# Antibody substitutions against a Campylobacter hydrogenase maturation protease

Our target is a hydrogenase maturation protease from Campylobacter: MKKAILCVGNELRGDDAIGIELGKLIEREYSDYKVFYGYDTPEDEVYAIKTYEPDLVLIIDAAVGDDDSLEAEFMQNEAGIAFNTHTLPIHILARFIGEFCPKVLFLALFIKPENFAGIRQGLSNHGEKILKAGFEKFKQLNSILNTKD

We start from this antibody Fv, numbered sequentially along its heavy (H:) and light (L:) chains: VH: DVQLQESGPSLVKPSQTLSLTCSVTGDSSTIGFWSWIRKFPGNRLEYMGYVSYSGRTYYNPSLKSRISITRDTSKNQYYLDLNSVTTEDTATYYCANGELGYWGQGTLVTVSA VL: DIVLTQSPATLSVTPGNSVSLSCRASQSVFNFLHWYQQKSHESPRLLIKYASTLDSGIPSRFSGSGSGTDFTLSINSVETEDFGMYFCQQSLVFPETFGGGTKLEIK

In silico complex, binder last:
Amino acid sequence: MKKAILCVGNELRGDDAIGIELGKLIEREYSDYKVFYGYDTPEDEVYAIKTYEPDLVLIIDAAVGDDDSLEAEFMQNEAGIAFNTHTLPIHILARFIGEFCPKVLFLALFIKPENFAGIRQGLSNHGEKILKAGFEKFKQLNSILNTKD
Amino acid sequence: DVQLQESGPSLVKPSQTLSLTCSVTGDSSTIGFWSWIRKFPGNRLEYMGYVSYSGRTYYNPSLKSRISITRDTSKNQYYLDLNSVTTEDTATYYCANGELGYWGQGTLVTVSA
Amino acid sequence: DIVLTQSPATLSVTPGNSVSLSCRASQSVFNFLHWYQQKSHESPRLLIKYASTLDSGIPSRFSGSGSGTDFTLSINSVETEDFGMYFCQQSLVFPETFGGGTKLEIK
Repeated sequence: MKKAILCVGNELRGDDAIGIELGKLIEREYSDYKVFYGYDTPEDEVYAIKTYEPDLVLIIDAAVGDDDSLEAEFMQNEAGIAFNTHTLPIHILARFIGEFCPKVLFLALFIKPENFAGIRQGLSNHGEKILKAGFEKFKQLNSILNTKD
Repeated sequence: DVQLQESGPSLVKPSQTLSLTCSVTGDSSTIGFWSWIRKFPGNRLEYMGYVSYSGRTYYNPSLKSRISITRDTSKNQYYLDLNSVTTEDTATYYCANGELGYWGQGTLVTVSA
Repeated sequence: DIVLTQSPATLSVTPGNSVSLSCRASQSVFNFLHWYQQKSHESPRLLIKYASTLDSGIPSRFSGSGSGTDFTLSINSVETEDFGMYFCQQSLVFPETFGGGTKLEIK
């Protein structure tokens, strides 16, 4: 099974970097995932991902949720998202990738709008909490994917 | 918008190859994966595998070396071959899209001497 | 393989009453759990996708809930056309797997 991660975010916009940071953690600690850094134009990576021919793609991106208690969730569409931090809706991106990949998952990392306004670098304290929550959610997925045999 | 129809023999002898065709029609270009599923007597459903538009396949490990799924994109047809069948392969066979939202009508295949 | 255990195996109900059907996964599938209806001599019909989202054209008396390992399909005020088999299916891990089904029958 070939597994890919597509990380979305902007490292110059505070907590909007969180998907990139999670991608870096996964790449550092898990060698069986190929990480693609899409930044704020994730559609530019689609051809490279297609050429890799993954069996699973996990898209990781920041979102602002309707519920302040949301931390990290697997999502299928924009329901429960007040707005996303990029111009292309994730479900459209997932549909493009789904033309050549049989399993496309979306992990939404729920950040606060005040923590990605303006130009800044580094995660807020809340961003670090959400990064940890996202990584725990990823580890659960990885455990499920690897419990066979 | 998508219609699927299975076709092929309704009776196959043990040790032979079961061959079915899925014909896909309708106005859809969004789903590139086509699945085969079977339902045994007693209502047990088994996911058999898929083929993509580009020819990538996945086969359920329970069927490993016996199953082959292929396609002819010019005809918009998808094929199931199941080798060395036994009476335990008697089932209703369905084709479906990748999300299993659209299913064919199913075709009963009986494996009997 | 992820095993999906449905209960009860058979559920008898008088039309007009409400019912709940259970599906339990052997490991977490998050919300990648779907529900199908199959009547005699018909193909499976997708009812609920991703635990709780109604598929297009499905009556609002159907609803789904749960996440992780425990999932419920609810039918509010069962109608005579609702009798048949109900299956859950997980789509997270290959091979995708189905539950053993619940037969909904008239009491």

Every structure and binding effect here is computed rather than measured.

## Step 1: H:Arg56 to Tyr, L:Phe94 to Gln

We begin with the starting design as our reference; residues without a prefix belong to the target. H:Arg56, in CDR-H2, forms a salt bridge with Asp55 and hydrogen-bonds to the backbone of Pro54 and Phe100. L:Phe94, in CDR-L3, rests against Pro102 and Lys103, and its backbone hydrogen-bonds to Lys148.

Changing them to tyrosine and glutamine is strongly disfavored by the calculation. No reliable pose emerges, so we can only suspect the lost charge pair and aromatic surface.

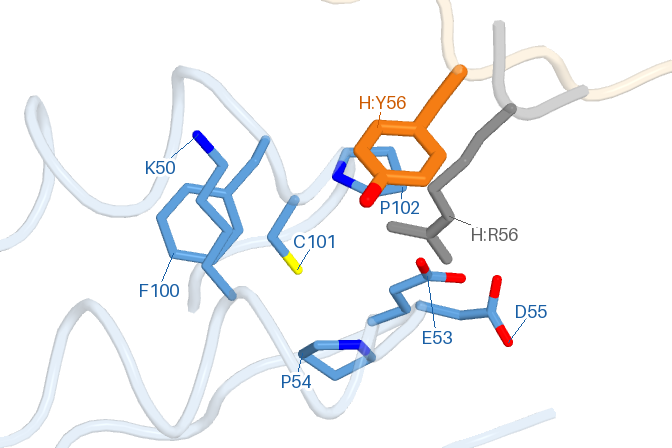
H:Arg56 to Tyr near Pro54, Asp55 and Phe100, with the old side chain gray, the new one orange and the target blue. Here and below, any dashes link polar atoms that lie close in one sampled model; some don't hold up in repeat predictions, and the text doesn't count them.

## Step 2: H:Gly32 to Phe, H:Ser54 to Glu

Neither H:Gly32, in CDR-H1, nor H:Ser54, in CDR-H2, holds a steady contact with the target.

With phenylalanine and glutamate there, the design is predicted to bind much more tightly and becomes our reference. The ring lies against Glu99, and the carboxylate pairs with Lys50. Both plausibly extend the interface without sacrificing an existing contact, though we cannot divide the credit.

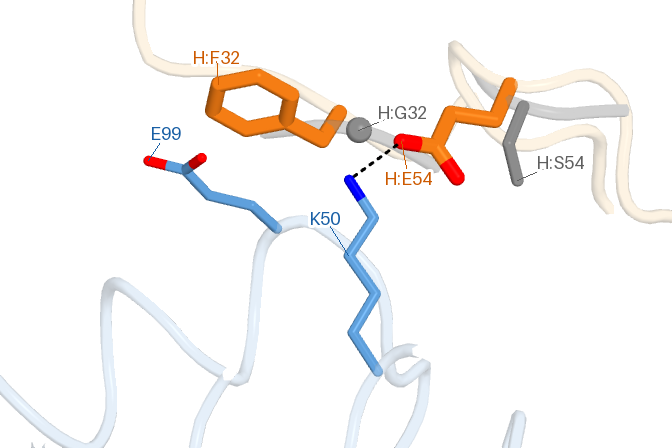
H:Gly32 to Phe and H:Ser54 to Glu, with Glu99 and Lys50.

## Step 3: H:Arg56 to Tyr, L:Phe30 to Leu

Tyrosine again replaces the arginine that pairs with Asp55. Leucine replaces L:Phe30, a CDR-L1 ring nestled among Phe74 and the helical residues Lys137, Gln140, Leu141 and Ile144.

This variant ranks far lower. Tyrosine only leans on Glu53, while leucine keeps just Phe74 and Ile144. We probably pay for both a broken salt bridge and a less completely filled hydrophobic patch.

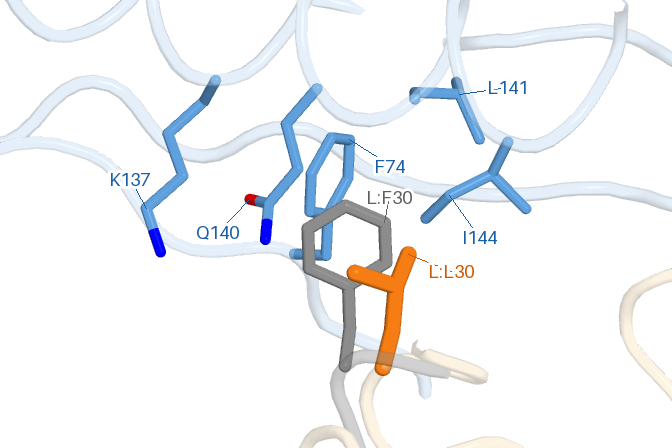
L:Phe30 to Leu among Phe74, Lys137, Gln140, Leu141 and Ile144.

## Step 4: H:Arg56 to Lys, L:Phe32 to Leu

Now we keep the positive charge facing Asp55, using lysine, and put leucine at L:Phe32, which sits on the strand residues Phe74 and Leu105.

The predicted effect is strongly negative. Lysine merely grazes Glu53 and Phe100, leucine shifts to Gln76, and L:Leu92 also loses Leu105. Uncovering that hydrophobic surface may unsettle the wider interface, so we cannot judge lysine from this pair.

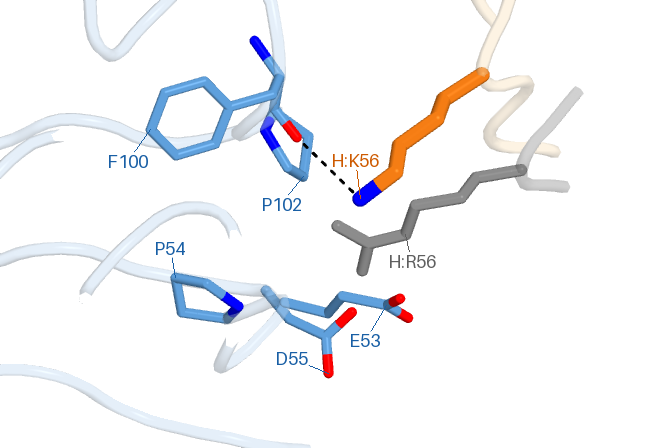
H:Arg56 to Lys near Glu53, Pro54, Asp55 and Phe100.

## Step 5: L:Phe30 to Trp, L:Tyr50 to Arg

L:Phe30, between Phe74 and the helix, grows to tryptophan. L:Tyr50, the CDR-L2 ring against Gln76, becomes arginine.

We get a much poorer predicted binder, with no trustworthy pose. Tryptophan may be too bulky, or arginine a poor substitute for a flat ring, but we have no contacts to tell us.

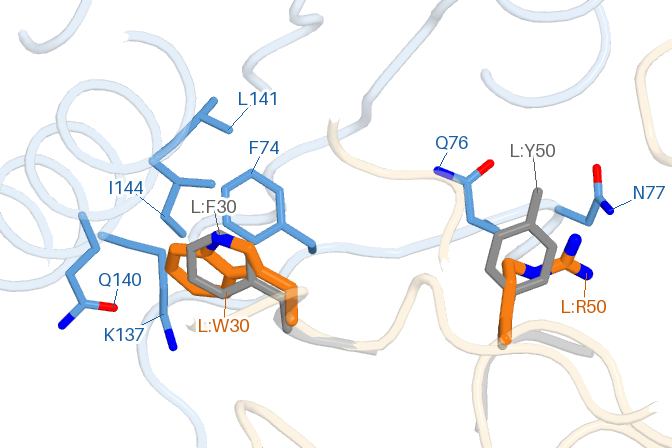
L:Phe30 to Trp and L:Tyr50 to Arg, laid onto the reference pose near Phe74, Gln76 and Ile144.

## Step 6: L:Phe32 to Glu, L:Ser91 to Tyr

Glutamate replaces the ring covering Phe74 and Leu105. Tyrosine replaces L:Ser91, whose backbone hydrogen-bonds to Lys103.

The calculation heavily disfavors the pair and cannot place the antibody with confidence. Burying a charge against hydrophobic side chains is usually costly, and tyrosine may crowd a site that holds only serine.

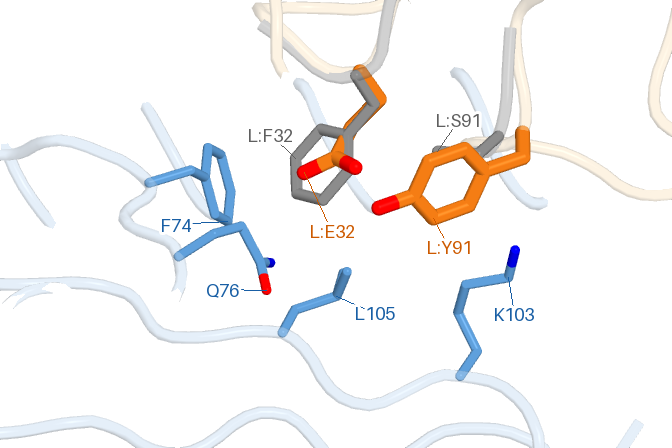
L:Phe32 to Glu and L:Ser91 to Tyr, laid onto the reference pose near Phe74, Lys103 and Leu105.

## Step 7: H:Phe33 to Leu, H:Arg56 to Met

H:Phe33, in CDR-H1, lies across Phe100, Cys101 and Pro102, and becomes leucine. H:Arg56, the partner of Asp55, becomes methionine.

Predicted binding is far weaker, and the pose is again uncertain. Methionine is long but uncharged, and leucine lacks a flat face, so the heavy chain may lose both polar and nonpolar support.

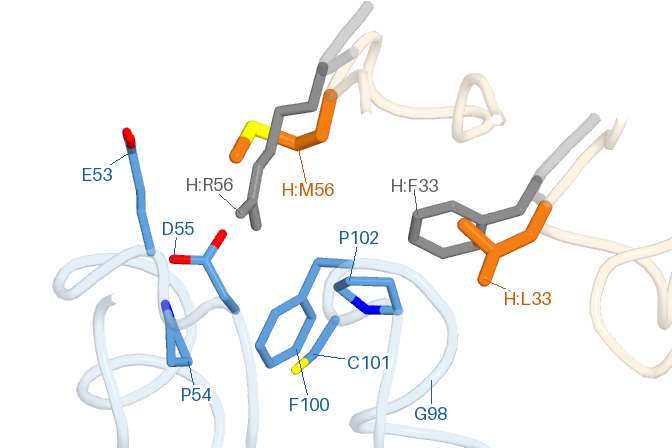
H:Phe33 to Leu and H:Arg56 to Met, with Asp55, Phe100, Cys101 and Pro102.

## Step 8: H:Tyr50 to His, L:Phe32 to Ile

Histidine takes over from H:Tyr50, which presses on Pro102 from CDR-H2. Isoleucine takes the place of L:Phe32 over Phe74 and Leu105.

The result ranks well below the reference. Histidine only brushes the proline, and isoleucine keeps Phe74 but misses Leu105. Both side chains seem too small for the surfaces they inherit.

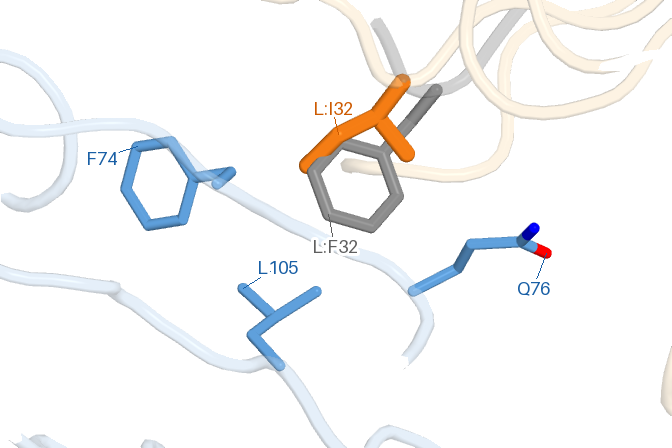
L:Phe32 to Ile beside Phe74, Gln76 and Leu105.

## Step 9: H:Arg56 to Lys, L:Phe94 to Asp

We return to lysine opposite Asp55, this time with aspartate replacing L:Phe94, the ring against Pro102 and Lys103.

The predicted effect is positive, and we carry both substitutions into a new reference. Lysine keeps the Asp55 salt bridge and the Pro54 hydrogen bond. Aspartate pairs with Lys103, while L:Glu96 gives up its own bridge to that residue and L:Leu92 loses Leu105 and Ile144. The new charge pair may outweigh those losses, although neither substitution is isolated. Notice that lysine is acceptable here, which points toward L:Phe32 to Leu as the trouble in step 4.

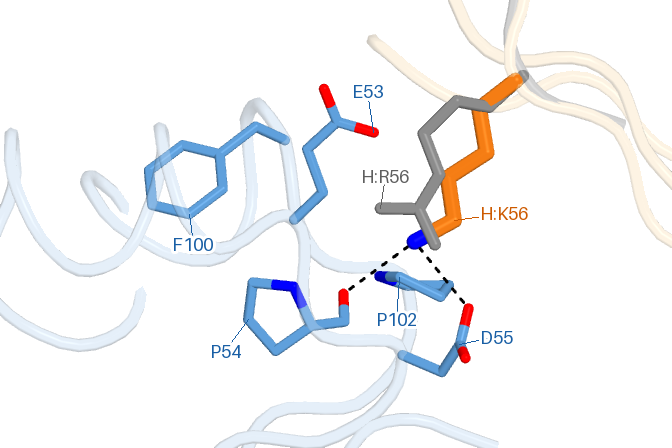
H:Arg56 to Lys beside Pro54, Asp55 and Phe100.

## Step 10: H:Phe33 to Tyr, H:Tyr50 to Val

Both of these rings meet Pro102, and H:Phe33 also covers Phe100 and Cys101. One gains a hydroxyl, and the other shrinks to valine.

This design is a far poorer predicted binder. The new tyrosine moves to Gly98, and valine makes no lasting contact. Leaving the proline without either ring is the likely cost.

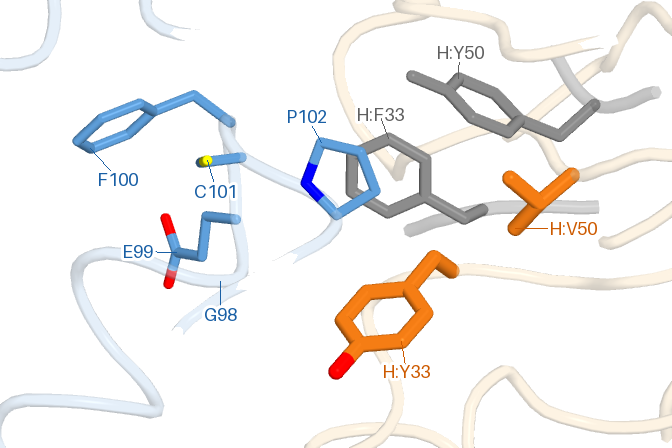
H:Phe33 to Tyr and H:Tyr50 to Val along the stretch from Gly98 to Pro102.

## Step 11: L:Phe30 to Tyr, L:Phe32 to Trp

Next we enlarge the rings that share Phe74, with L:Phe30 also facing the helix and L:Phe32 facing Leu105.

The ranking drops sharply. Tyrosine hydrogen-bonds to the Leu141 backbone but loses Lys137 and Gln140. Tryptophan leaves Phe74 and spreads over Gln76, Lys103, Val104 and Leu105. Between them, L:Asn31 loses its hydrogen bonds to the Phe74 backbone and Gln76, suggesting that the extra bulk displaces the loop.

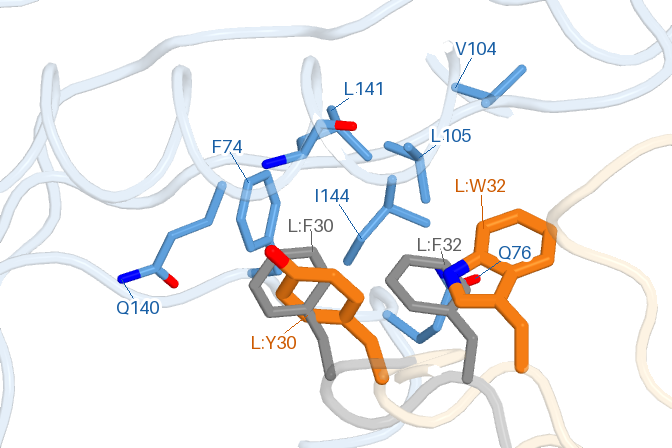
L:Phe30 to Tyr and L:Phe32 to Trp near Phe74, Leu105 and Leu141.

## Step 12: H:Tyr50 to Arg, L:Asp94 to Phe

Arginine replaces the tyrosine on Pro102, and L:Asp94, now paired with Lys103, reverts to phenylalanine.

The calculation strongly disfavors this combination and finds no dependable pose. Phenylalanine was compatible with earlier references, so suspicion falls more on arginine, which removes a ring from the proline and adds positive charge near the Lys103 region.

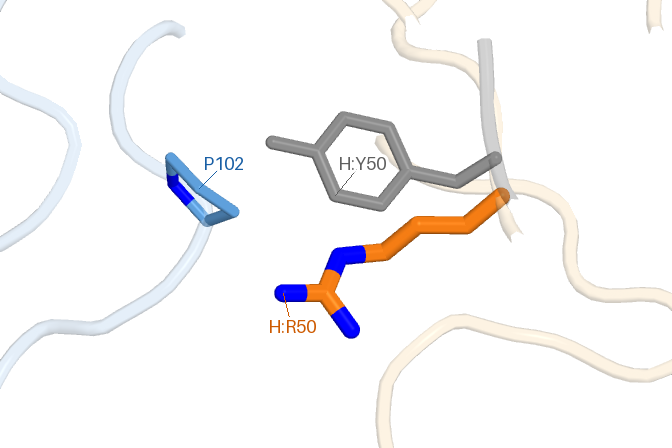
H:Tyr50 to Arg beside Pro102.

## Step 13: H:Phe32 to Ser, L:Tyr50 to Leu

H:Phe32, lying against Glu99, shrinks to serine, while L:Tyr50, against Gln76, becomes leucine.

The variant is predicted to bind much more weakly. Both residues still reach their partners, but L:Asn31 loses its hydrogen bonds and L:Phe30 loses Lys137. Perhaps the rings also help seat neighboring residues in a way smaller side chains cannot.

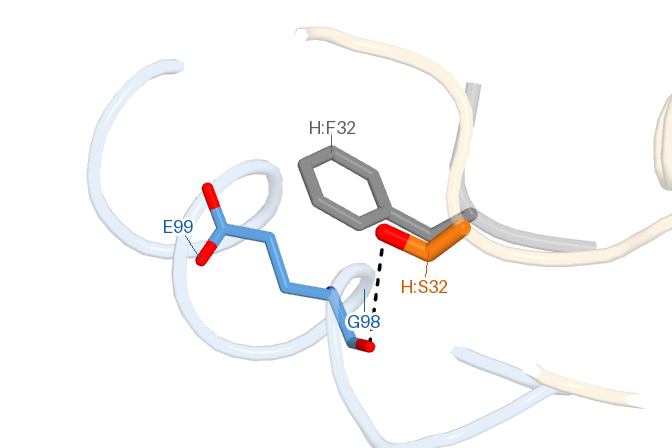
H:Phe32 to Ser near Gly98 and Glu99.

## Step 14: H:Phe32 to Tyr, L:Asp94 to Glu

We add a hydroxyl to the ring on Glu99 and lengthen the acid paired with Lys103 by a methylene.

Here the predicted effect is negative. Tyrosine stays on Glu99 and adds a hydrogen bond, but glutamate scarcely reaches Lys103. The lost salt bridge is the likelier cause, a reminder that charge needs suitable geometry.

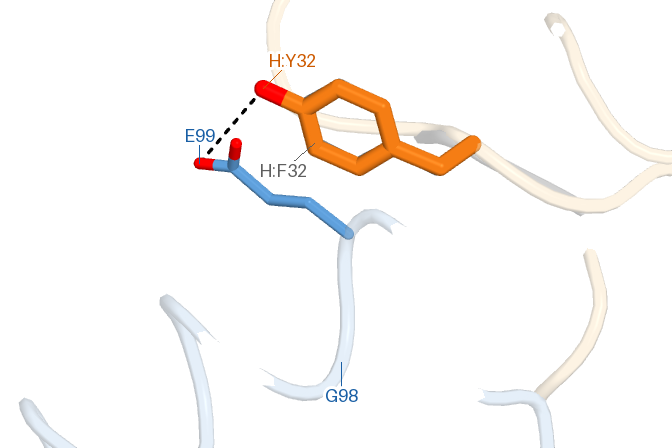
H:Phe32 to Tyr near Gly98 and Glu99.

## Step 15: H:Phe33 to Thr, L:Ser28 to Asn

Threonine replaces the ring spanning Phe100 to Pro102. Asparagine replaces L:Ser28, which only skims Gln140 and Ile144.

This one ranks lower than the reference. Threonine retains only Pro102, and asparagine settles against Ile144. H:Ser52 gains contacts with Glu99 and Pro102, and H:Phe32 reaches Arg95, but H:Lys56 and L:Asn31 lose hydrogen bonds. The rearrangement apparently falls short of replacing the ring.

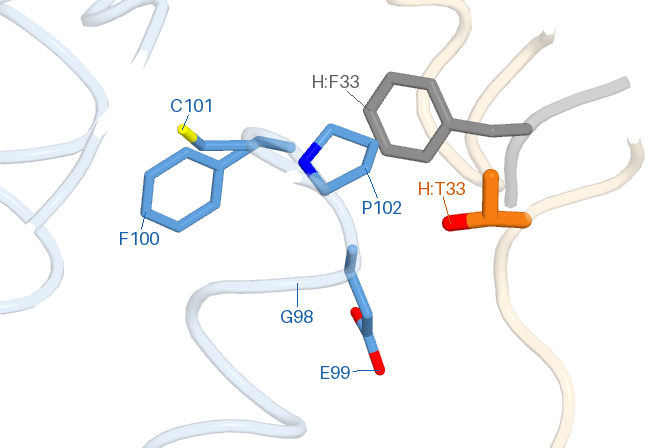
H:Phe33 to Thr beside Phe100, Cys101 and Pro102.

## Step 16: H:Phe33 to Tyr, L:Phe32 to Trp

Both positions stay aromatic but grow, H:Phe33 over Phe100 to Pro102 and L:Phe32 over Phe74 and Leu105.

Predicted binding is far weaker. Tyrosine trades Phe100 for a hydrogen bond to the Cys101 backbone, and tryptophan keeps both partners. These modest contact changes do not explain so large a drop.

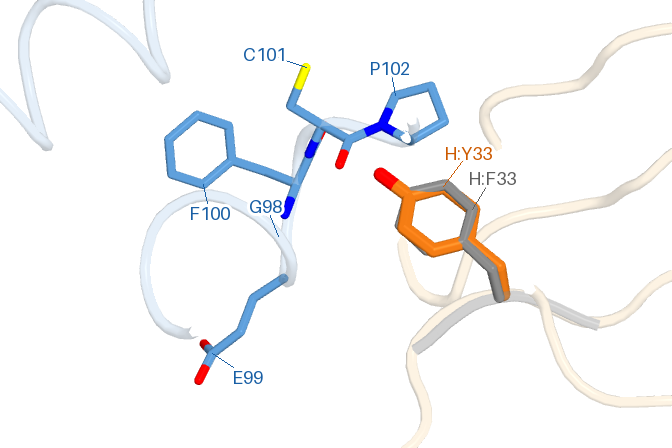
H:Phe33 to Tyr beside Phe100, Cys101 and Pro102.

## The resulting design and what the target favors

Our best design comes from step 9 and carries H:Gly32 to Phe, H:Ser54 to Glu, H:Arg56 to Lys and L:Phe94 to Asp. It ranks far above the start, with a confidently predicted interface.

Its sequence is: VH: DVQLQESGPSLVKPSQTLSLTCSVTGDSSTIFFWSWIRKFPGNRLEYMGYVSYEGKTYYNPSLKSRISITRDTSKNQYYLDLNSVTTEDTATYYCANGELGYWGQGTLVTVSA VL: DIVLTQSPATLSVTPGNSVSLSCRASQSVFNFLHWYQQKSHESPRLLIKYASTLDSGIPSRFSGSGSGTDFTLSINSVETEDFGMYFCQQSLVDPETFGGGTKLEIK

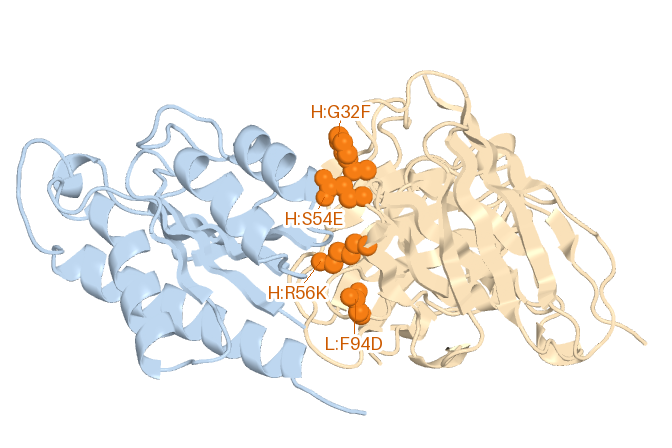
The final complex, with the target pale blue, the binder pale orange and the substituted side chains as orange spheres.

So what does this target want? Remembering that substitutions always come in pairs here, the predictions favor phenylalanine at L:30 and L:32 over the hydrophobic surface around Phe74, Leu105 and Ile144, with L:Asn31 hydrogen-bonding between them. They favor H:Phe33 and H:Tyr50 around Pro102, H:Phe32 on Glu99 and L:Tyr50 on Gln76.

Alongside these rings, they favor matched charges: H:Glu54 for Lys50, lysine or arginine at H:56 for Asp55, and the short L:Asp94 for Lys103. They disfavor designs that shrink, enlarge or charge those rings, or that neutralize H:56. An extra hydrogen bond does not rescue such changes in these predictions.